The starting design is a 115-residue nanobody modelled against the [ribosomal protein bS18]-alanine N-acetyltransferase of Saccharospirillum.

Target sequence: MKLLPARVDDFNALVILDAEAGPHPWSVMALQQALKESRVWQIEHDGELAGFLVGESVLDESSLLHLAVARAYQGRGLARQALKHWLVQLHRLGQQRCILEVRPSNVPALAVYQGLGFTQIGQRRRYYADGEDAWVMALTL

Starting nanobody: QVQLVESGGGLVQAGGSLRLSCAASGFTISDGNVYWYRQAPGKEREWVAAIYSRGGKPEYADSVKGRFTISRDNAKNTVYLQMNSLKPEDTAVYYCYVVSDNYYWGQGTQVTVSA

The predicted pose of the binder on its target:
């Protein structure tokens, strides 16, 4: 598994990957903007595009905004490996904390985050478009 | 049998309009996120428009924003792409792509815009 900066030319493939990865794909326009701003990292497995993550850093705090694994590559631990690799990079760059929002109903994602040491620090009521709350989780780097 | 069928393509002069349909059979289209893609000869597929099952505003590629409108008619199990002010560079095969529990590509419909 490799974690590499995504390029703007990957846009159309990432839209398809995200659409297939789960029930809540990221906004296509948000993904396009994140690519232009170099906030997207692609997950490569055996030379193939297997997923991506979107992250940003402001001062000493970073946020994981989106993480998707291609349907064909799910269930192989790639999300955990990629996120761990990205968190190591953030630590080396001097970031102090990583924050994310997650649906309580997203049990597989919660298992990954909790397994990496994220803990719930709050919630945002009716955060998602369908009215689901978000748990706010954080990890000290 | 599960199918997506695009229709409504054809030949039109620049400045004209077409309405594409993406009709689903064997599944409920309103449960899915629906994307329109297009592909001109010798080019890769490019995203055109999206409409999401759980709400939010439809989204459009910059090249079509203000000219194209995606909409849904749940009673007909169909998604539409209204294409106005057509340009020769809109010439392509248009595909609808629907993702819910499963994912489906249509077979495509040809749109040709003459100068």
């Amino acid at each position: 598994m490799k974690l590499l900066p995504a390029r703007v030319d990957d846009f159309n493939a990432l839209v398809i990957l995200d659409a297939e990865a789960g029930p809540h794909p990221w906004s296509v326009m948000a993904l396009q903007q994140a690519l232009k701003e170099s906030r997207v990292w692609q997950i490569e497995h055996d030379g193939e595009l297997a997923g991506f993550l979107v992250g940003e850093s402001v001062l000493d705090e970073s946020s994981l905004l989106h993480l998707a694994v291609a349907r064909a590559y799910q269930g192989r631990g790639l999300a955990r490996q990629a996120l761990k690799h990205w968190l190591v990079q953030l630590h080396r760059l001097g970031q102090q904390r990583c924050i994310l929002e997650v649906r309580p109903s997203n049990v597989p994602a919660l298992a990954v985050y909790q397994g990496l040491g994220f803990t719930q620090i709050g919630q945002r009521r009716r955060y998602y478009a369908d009215g689901e709350d978000a748990w706010v989780m954080a990890l000290t780097l | 049998q599960v199918q997506l069928v695009e229709s409504g393509g054809g030949l039109v002069q620049a400045g004209g309009s077409l309405r594409l349909s993406c009709a689903a059979s064997g599944f409920t289209i309103s449960d899915g996120n629906v994307y329109w893609y297009r592909q001109a000869p010798g080019k890769e597929r490019e995203w055109v428009a999206a409409i999401y099952s759980r709400g939010g505003k439809p989204e459009y590629a910059d090249s079509v924003k203000g000219r194209f409108t995606i909409s849904r008619d749940n009673a007909k199990n169909t998604v539409y792409l209204q294409m106005n002010s057509l340009k020769p560079e809109d010439t392509a095969v248009y595909y609808c792509y629907v993702v819910s529990d499963n994912y489906y590509w249509g077979q495509g419909t040809q749109v040709t815009v003459s100068a």

Residues are numbered sequentially along each chain, not by an antibody scheme. The nanobody lays Y35, Y37, W47, V99 and W105 against a helical target surface that includes F11, V15, I16, A19, V28 and M29. Its Y52 and E59 hydrogen-bond around target S27 to M29, while Y97 and Y103 meet target E20. All structures and outcomes here are computed, and none has been tested in the laboratory. Each candidate is compared with the parent, the best design up to that point.

What do A50W and E59H do in CDR2? Predicted affinity falls sharply, and no reliable pose emerges. In the parent, A50 grazes target V28, while E59 hydrogen-bonds to target S27 and the backbone of V28 and M29. Tryptophan may crowd the site, or histidine may disrupt those bonds.

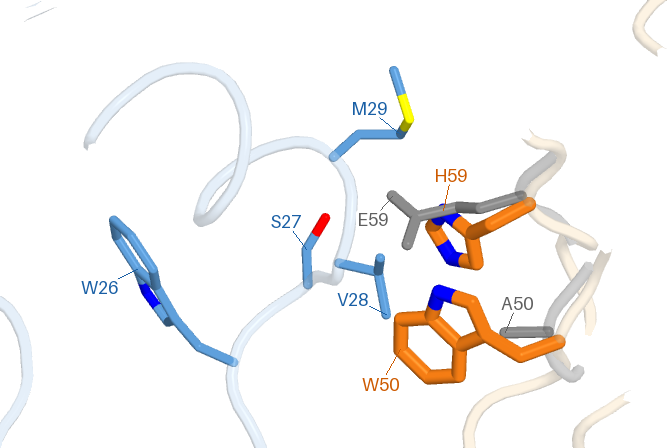
A50W and E59H on the parent's pose near target W26 to M29, with old side chains gray, new ones orange and target residues blue. In every panel, a dashed line is a polar contact in that particular model; only those that persist from model to model count as bonds in the text.

How does I29L in CDR1 fare? It is a poorer predicted binder. Neither side chain holds a contact with the target, so the interface offers no explanation, though altered branching could affect the loop's shape.

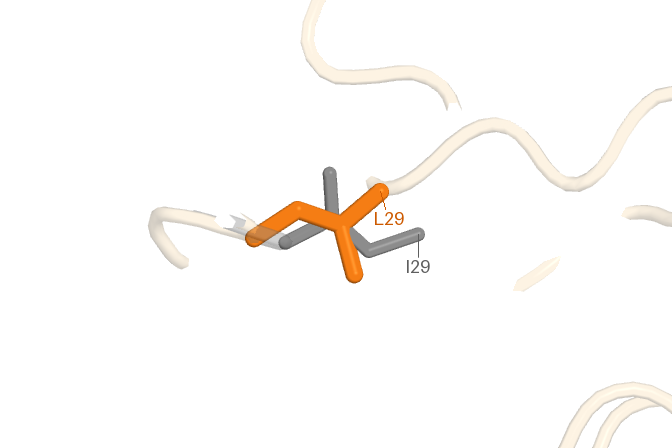
I29L, with no target residue near enough to draw.

What follows from G56K in CDR2 with Y103F in CDR3? Computed binding goes up, and this candidate becomes the parent. Where glycine made no lasting contact, K56 hydrogen-bonds to the backbone of target P25 and rests against S27. F103 only brushes target E20 and R71, against which tyrosine packed. The lysine's reach is a plausible cause, but neither substitution is tested alone.

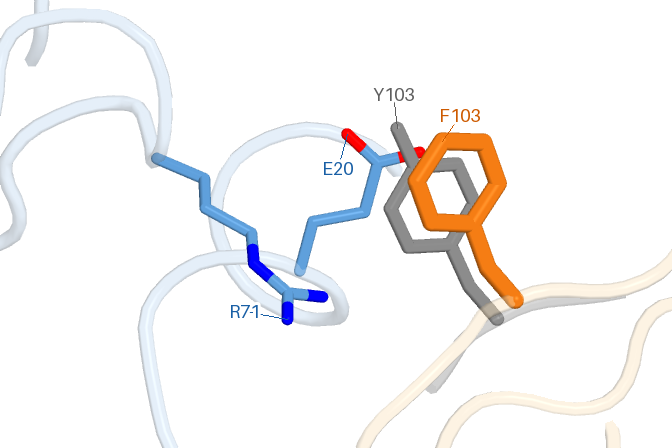
Y103F beside target E20 and R71.

What is the effect of Y52F in CDR2? Predicted affinity is much lower, with no dependable pose. Y52 hydrogen-bonds to the backbone of target V28. Phenylalanine keeps the ring and lacks only the hydroxyl, which suggests that this bond anchors the loop.

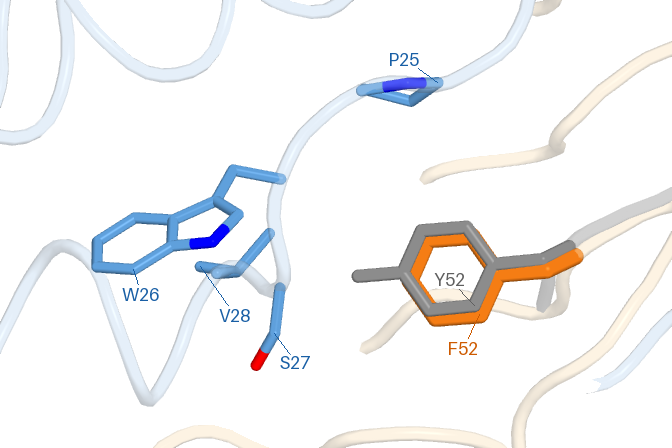
Y52F on the parent's pose beside target P25 to V28.

And E59D on its own? It is expected to hurt greatly. Like glutamate, aspartate bonds to target S27 and the V28 backbone and packs against M29, losing only the packing on S27. That hardly explains so large a drop, although the shorter side chain may reach its partners under strain.

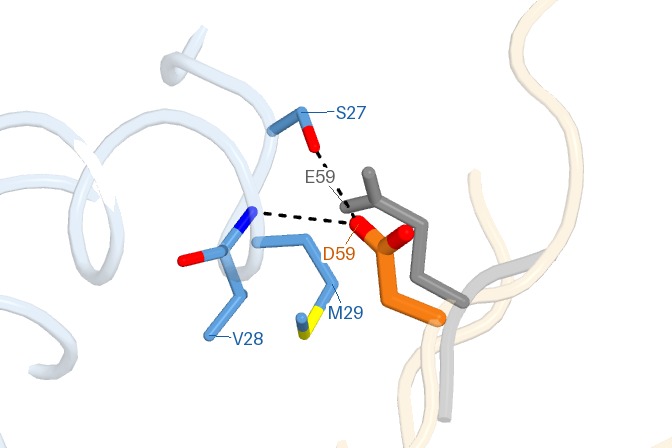
E59D beside target S27, V28 and M29.

How do Y35F, G55S and N102L fare across the three CDRs? Computed binding goes down steeply, and the placement becomes uncertain. In the parent, Y35 lies against target V15 and A19, G55 skims target A129 and D130, and N102 has no steady partner. The missing hydroxyl or reduced flexibility at 55 could matter, but the effects cannot be separated.

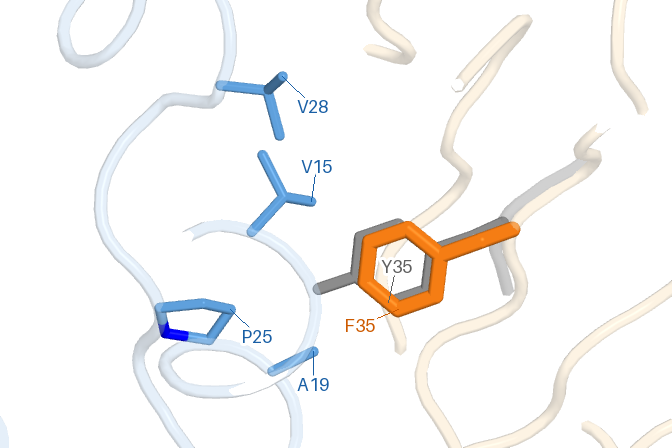
Y35F among target V15, A19, P25 and V28.

What comes of Y52R, K56A and F103Q? The candidate is a far poorer predicted binder, without a trustworthy pose. It replaces the side chains that bond to the backbone of target V28 and P25, plus a ring lightly touching E20 and R71. Given the Y52F result, losing the tyrosine may be enough.

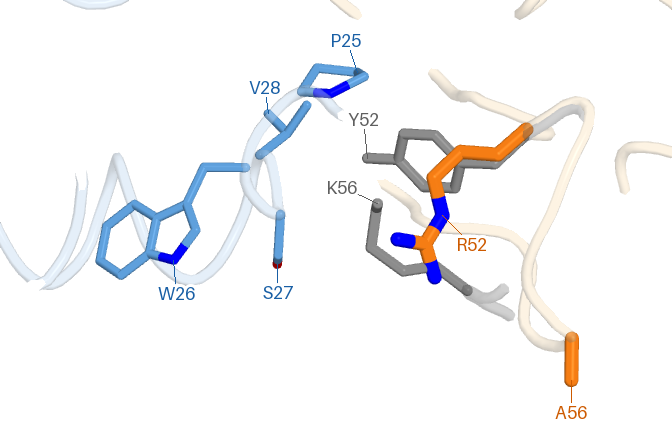
Y52R and K56A on the parent's pose near target P25 to V28.

What does F103P do in CDR3? Predicted affinity rises, and the proline is carried forward. F103 barely met target E20 and R71, whereas P103 packs against E20. Binder Y35 also gains packing on target V28, and binder D62 forms a salt bridge with target K36. The compact, rigid proline may help the nanobody seat more closely.

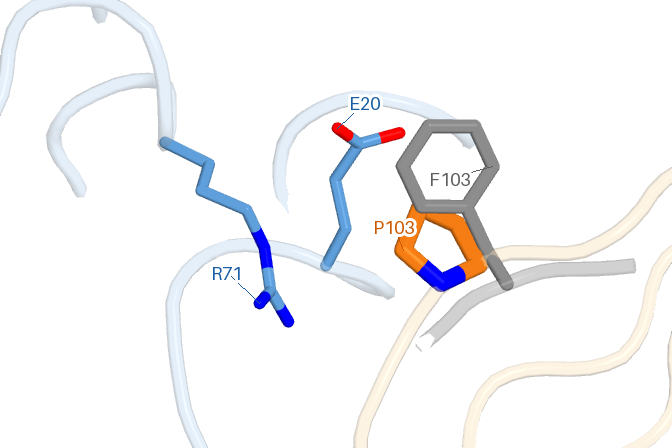
F103P beside target E20 and R71.

What happens with Y52F, R54H and G55K, all in CDR2? Predicted affinity drops a long way, leaving no credible pose. The parent's R54 and G55 merely graze target D130 and A129, respectively. The hydroxyl that bonds to target V28 is again absent, so this says little about the other substitutions.

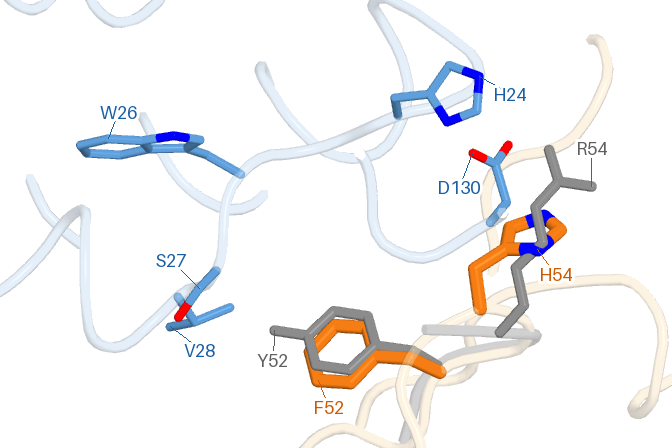
Y52F and R54H on the parent's pose near target H24, W26, S27, V28 and D130.

What about A50G paired with E59D? Computed binding goes down heavily, and the nanobody adopts a different pose. G50 lacks alanine's light touch on target V28. D59, instead of bonding at target S27 and V28, sits near target E132, a like charge that probably repels it. E59D is already costly alone, so glycine's share is unclear.

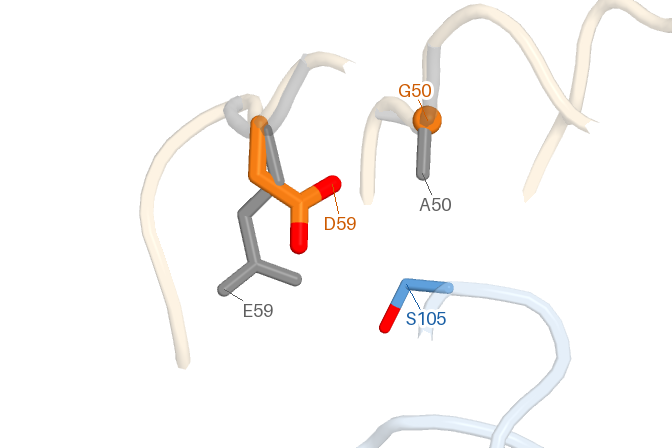
A50G and E59D near target S105, with the parent laid onto the candidate's pose.

How does CDR2 respond to R54Q and G55N? Predicted affinity is essentially unchanged, and the parent stays. Q54 trades a faint touch on target D130 for a hydrogen bond to target H24, while N55 loses glycine's brush with A129. Binder K56 no longer packs on target S27, and binder D62 loses its salt bridge, so gains and losses may cancel.

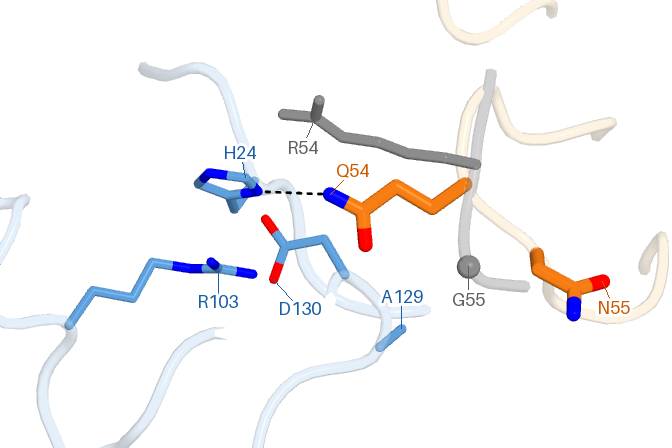
R54Q and G55N near target H24, R103, A129 and D130.

Where do Y35H and P103K lead? They are expected to hurt badly, and the pose is left unresolved. Y35 covers target V15, A19 and V28, a nonpolar patch that a smaller, more polar histidine probably suits less well. Lysine could pair with target E20, but it replaces the proline that packed there.

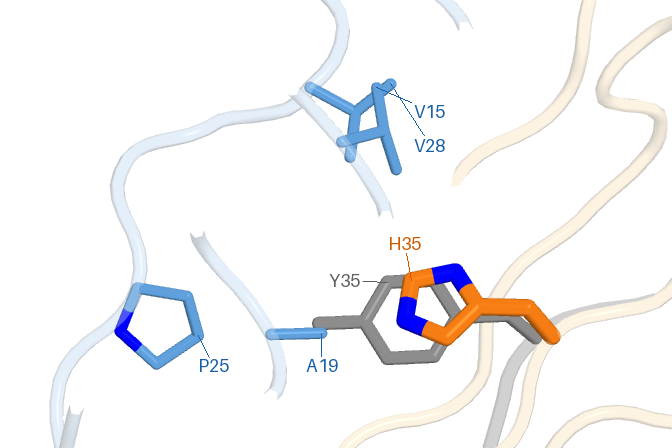
Y35H near target V15, A19, P25 and V28.

What results from K56H with Y97V in CDR3? Predicted affinity is far lower. H56 still touches target S27 but loses the bond to the P25 backbone. V97 keeps neither tyrosine's packing on target I16 nor its hydrogen bond to E20. Other contacts shift: binder W105 now bonds to E20, for example, while binder Y35 leaves target V15. Both shorter side chains appear to fall short of their former partners.

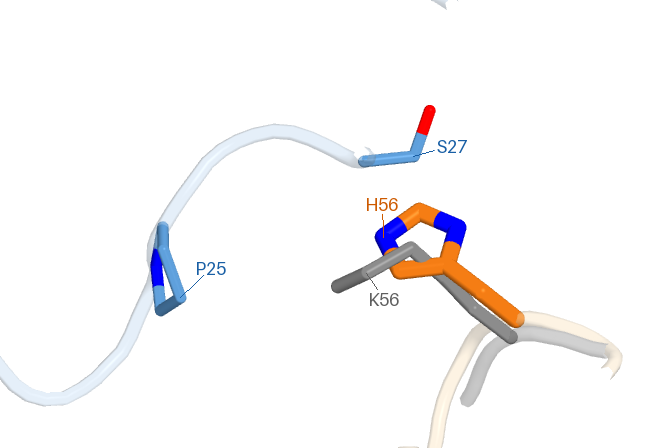
K56H beside target P25 and S27.

How do S53A, R54D and S100A fare? This candidate is a better predicted binder and becomes the parent. A53, like serine, has no steady contact, and A100 just reaches target R71. Where arginine only grazed target D130, D54 packs against it and makes a backbone-to-backbone hydrogen bond. It also bonds to target H24 and forms a salt bridge with target R103, which would tend to repel arginine.

Binder N33 gains a bond to the backbone of target P23 and joins Y52 in packing on P25, although binder Y37, K56 and D62 give up contacts. The charge reversal is the likeliest contributor, but it is not tested alone.

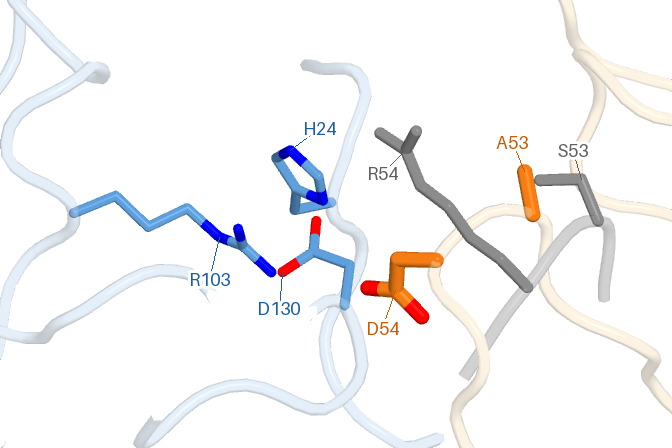
R54D and S53A near target H24, R103 and D130.

What do N33D, V99I and N102R bring? Computed binding falls steeply, and no convincing pose is found. In the parent, N33 bonds to the target P23 backbone, V99 fits against target A19, and N102 skims target R71. Aspartate cannot donate asparagine's hydrogen bond, isoleucine adds bulk, and arginine puts like charges together. Any of these could be responsible.

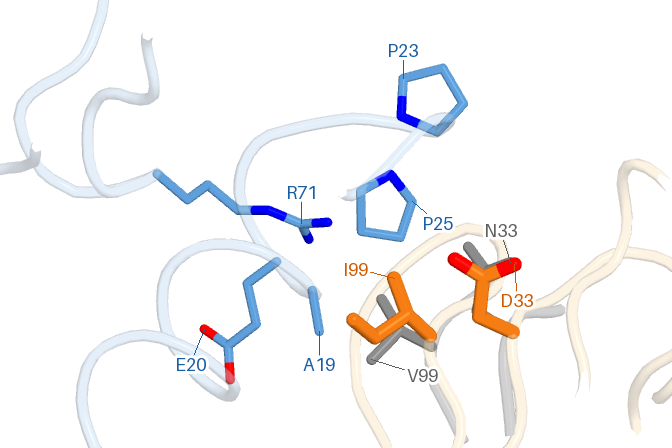
N33D and V99I on the parent's pose near target A19, E20, P23, P25 and R71.

What does Y35L do in CDR1? Predicted affinity is much lower, and the nanobody has no well-defined placement. Leucine is nonpolar, like the patch of target V15, A19 and V28 that tyrosine covers, so greasiness alone seems insufficient. Candidates carrying phenylalanine or histidine here also fare poorly, pointing to tyrosine's full shape and perhaps its hydroxyl.

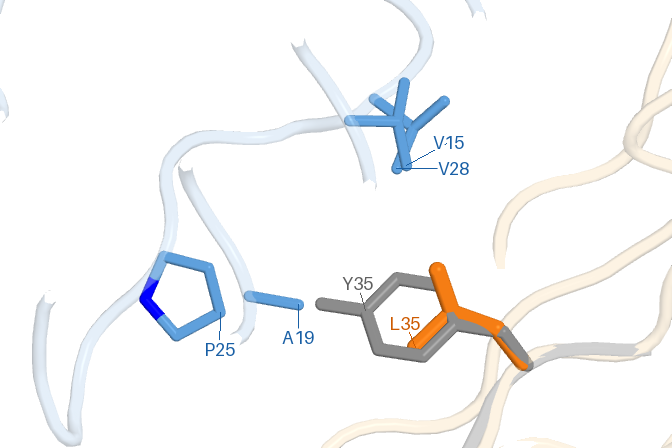
Y35L on the parent's pose near target V15, A19, P25 and V28.

The best design overall carries S53A, R54D, G56K, S100A and Y103P. Its predicted affinity is far higher than that of the start, and its interface is modelled with confidence.

Final nanobody: QVQLVESGGGLVQAGGSLRLSCAASGFTISDGNVYWYRQAPGKEREWVAAIYADGKKPEYADSVKGRFTISRDNAKNTVYLQMNSLKPEDTAVYYCYVVADNPYWGQGTQVTVSA

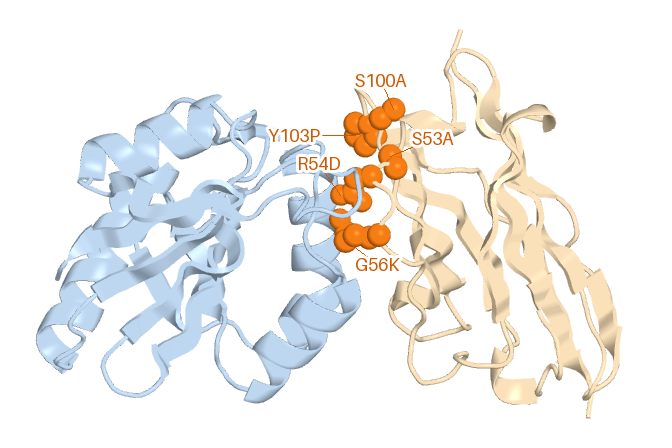
The final complex, with the target pale blue, the nanobody pale orange and the side chains that differ from the start as orange spheres.

The predictions favor aromatic cover for this target's helical surface, with binder Y35 over V15, A19 and V28, and binder Y97 packing on I16 and bonding to E20. Framework Y37, W47 and W105 complete that face, though they are never varied. Along target P23 to M29, the predictions favor polar groups that reach exposed backbone: the hydroxyl of Y52, the full length of E59 and, less certainly, K56 and N33. At the edges, they favor proline at binder 103 against target E20, and probably an acid at binder 54 facing target H24 and R103.

The clearest things to avoid, by these predictions, are removing the hydroxyl at 52, shortening the acid at 59 and exchanging tyrosine for leucine at 35. Even the conservative I29L, away from the interface, is expected to hurt.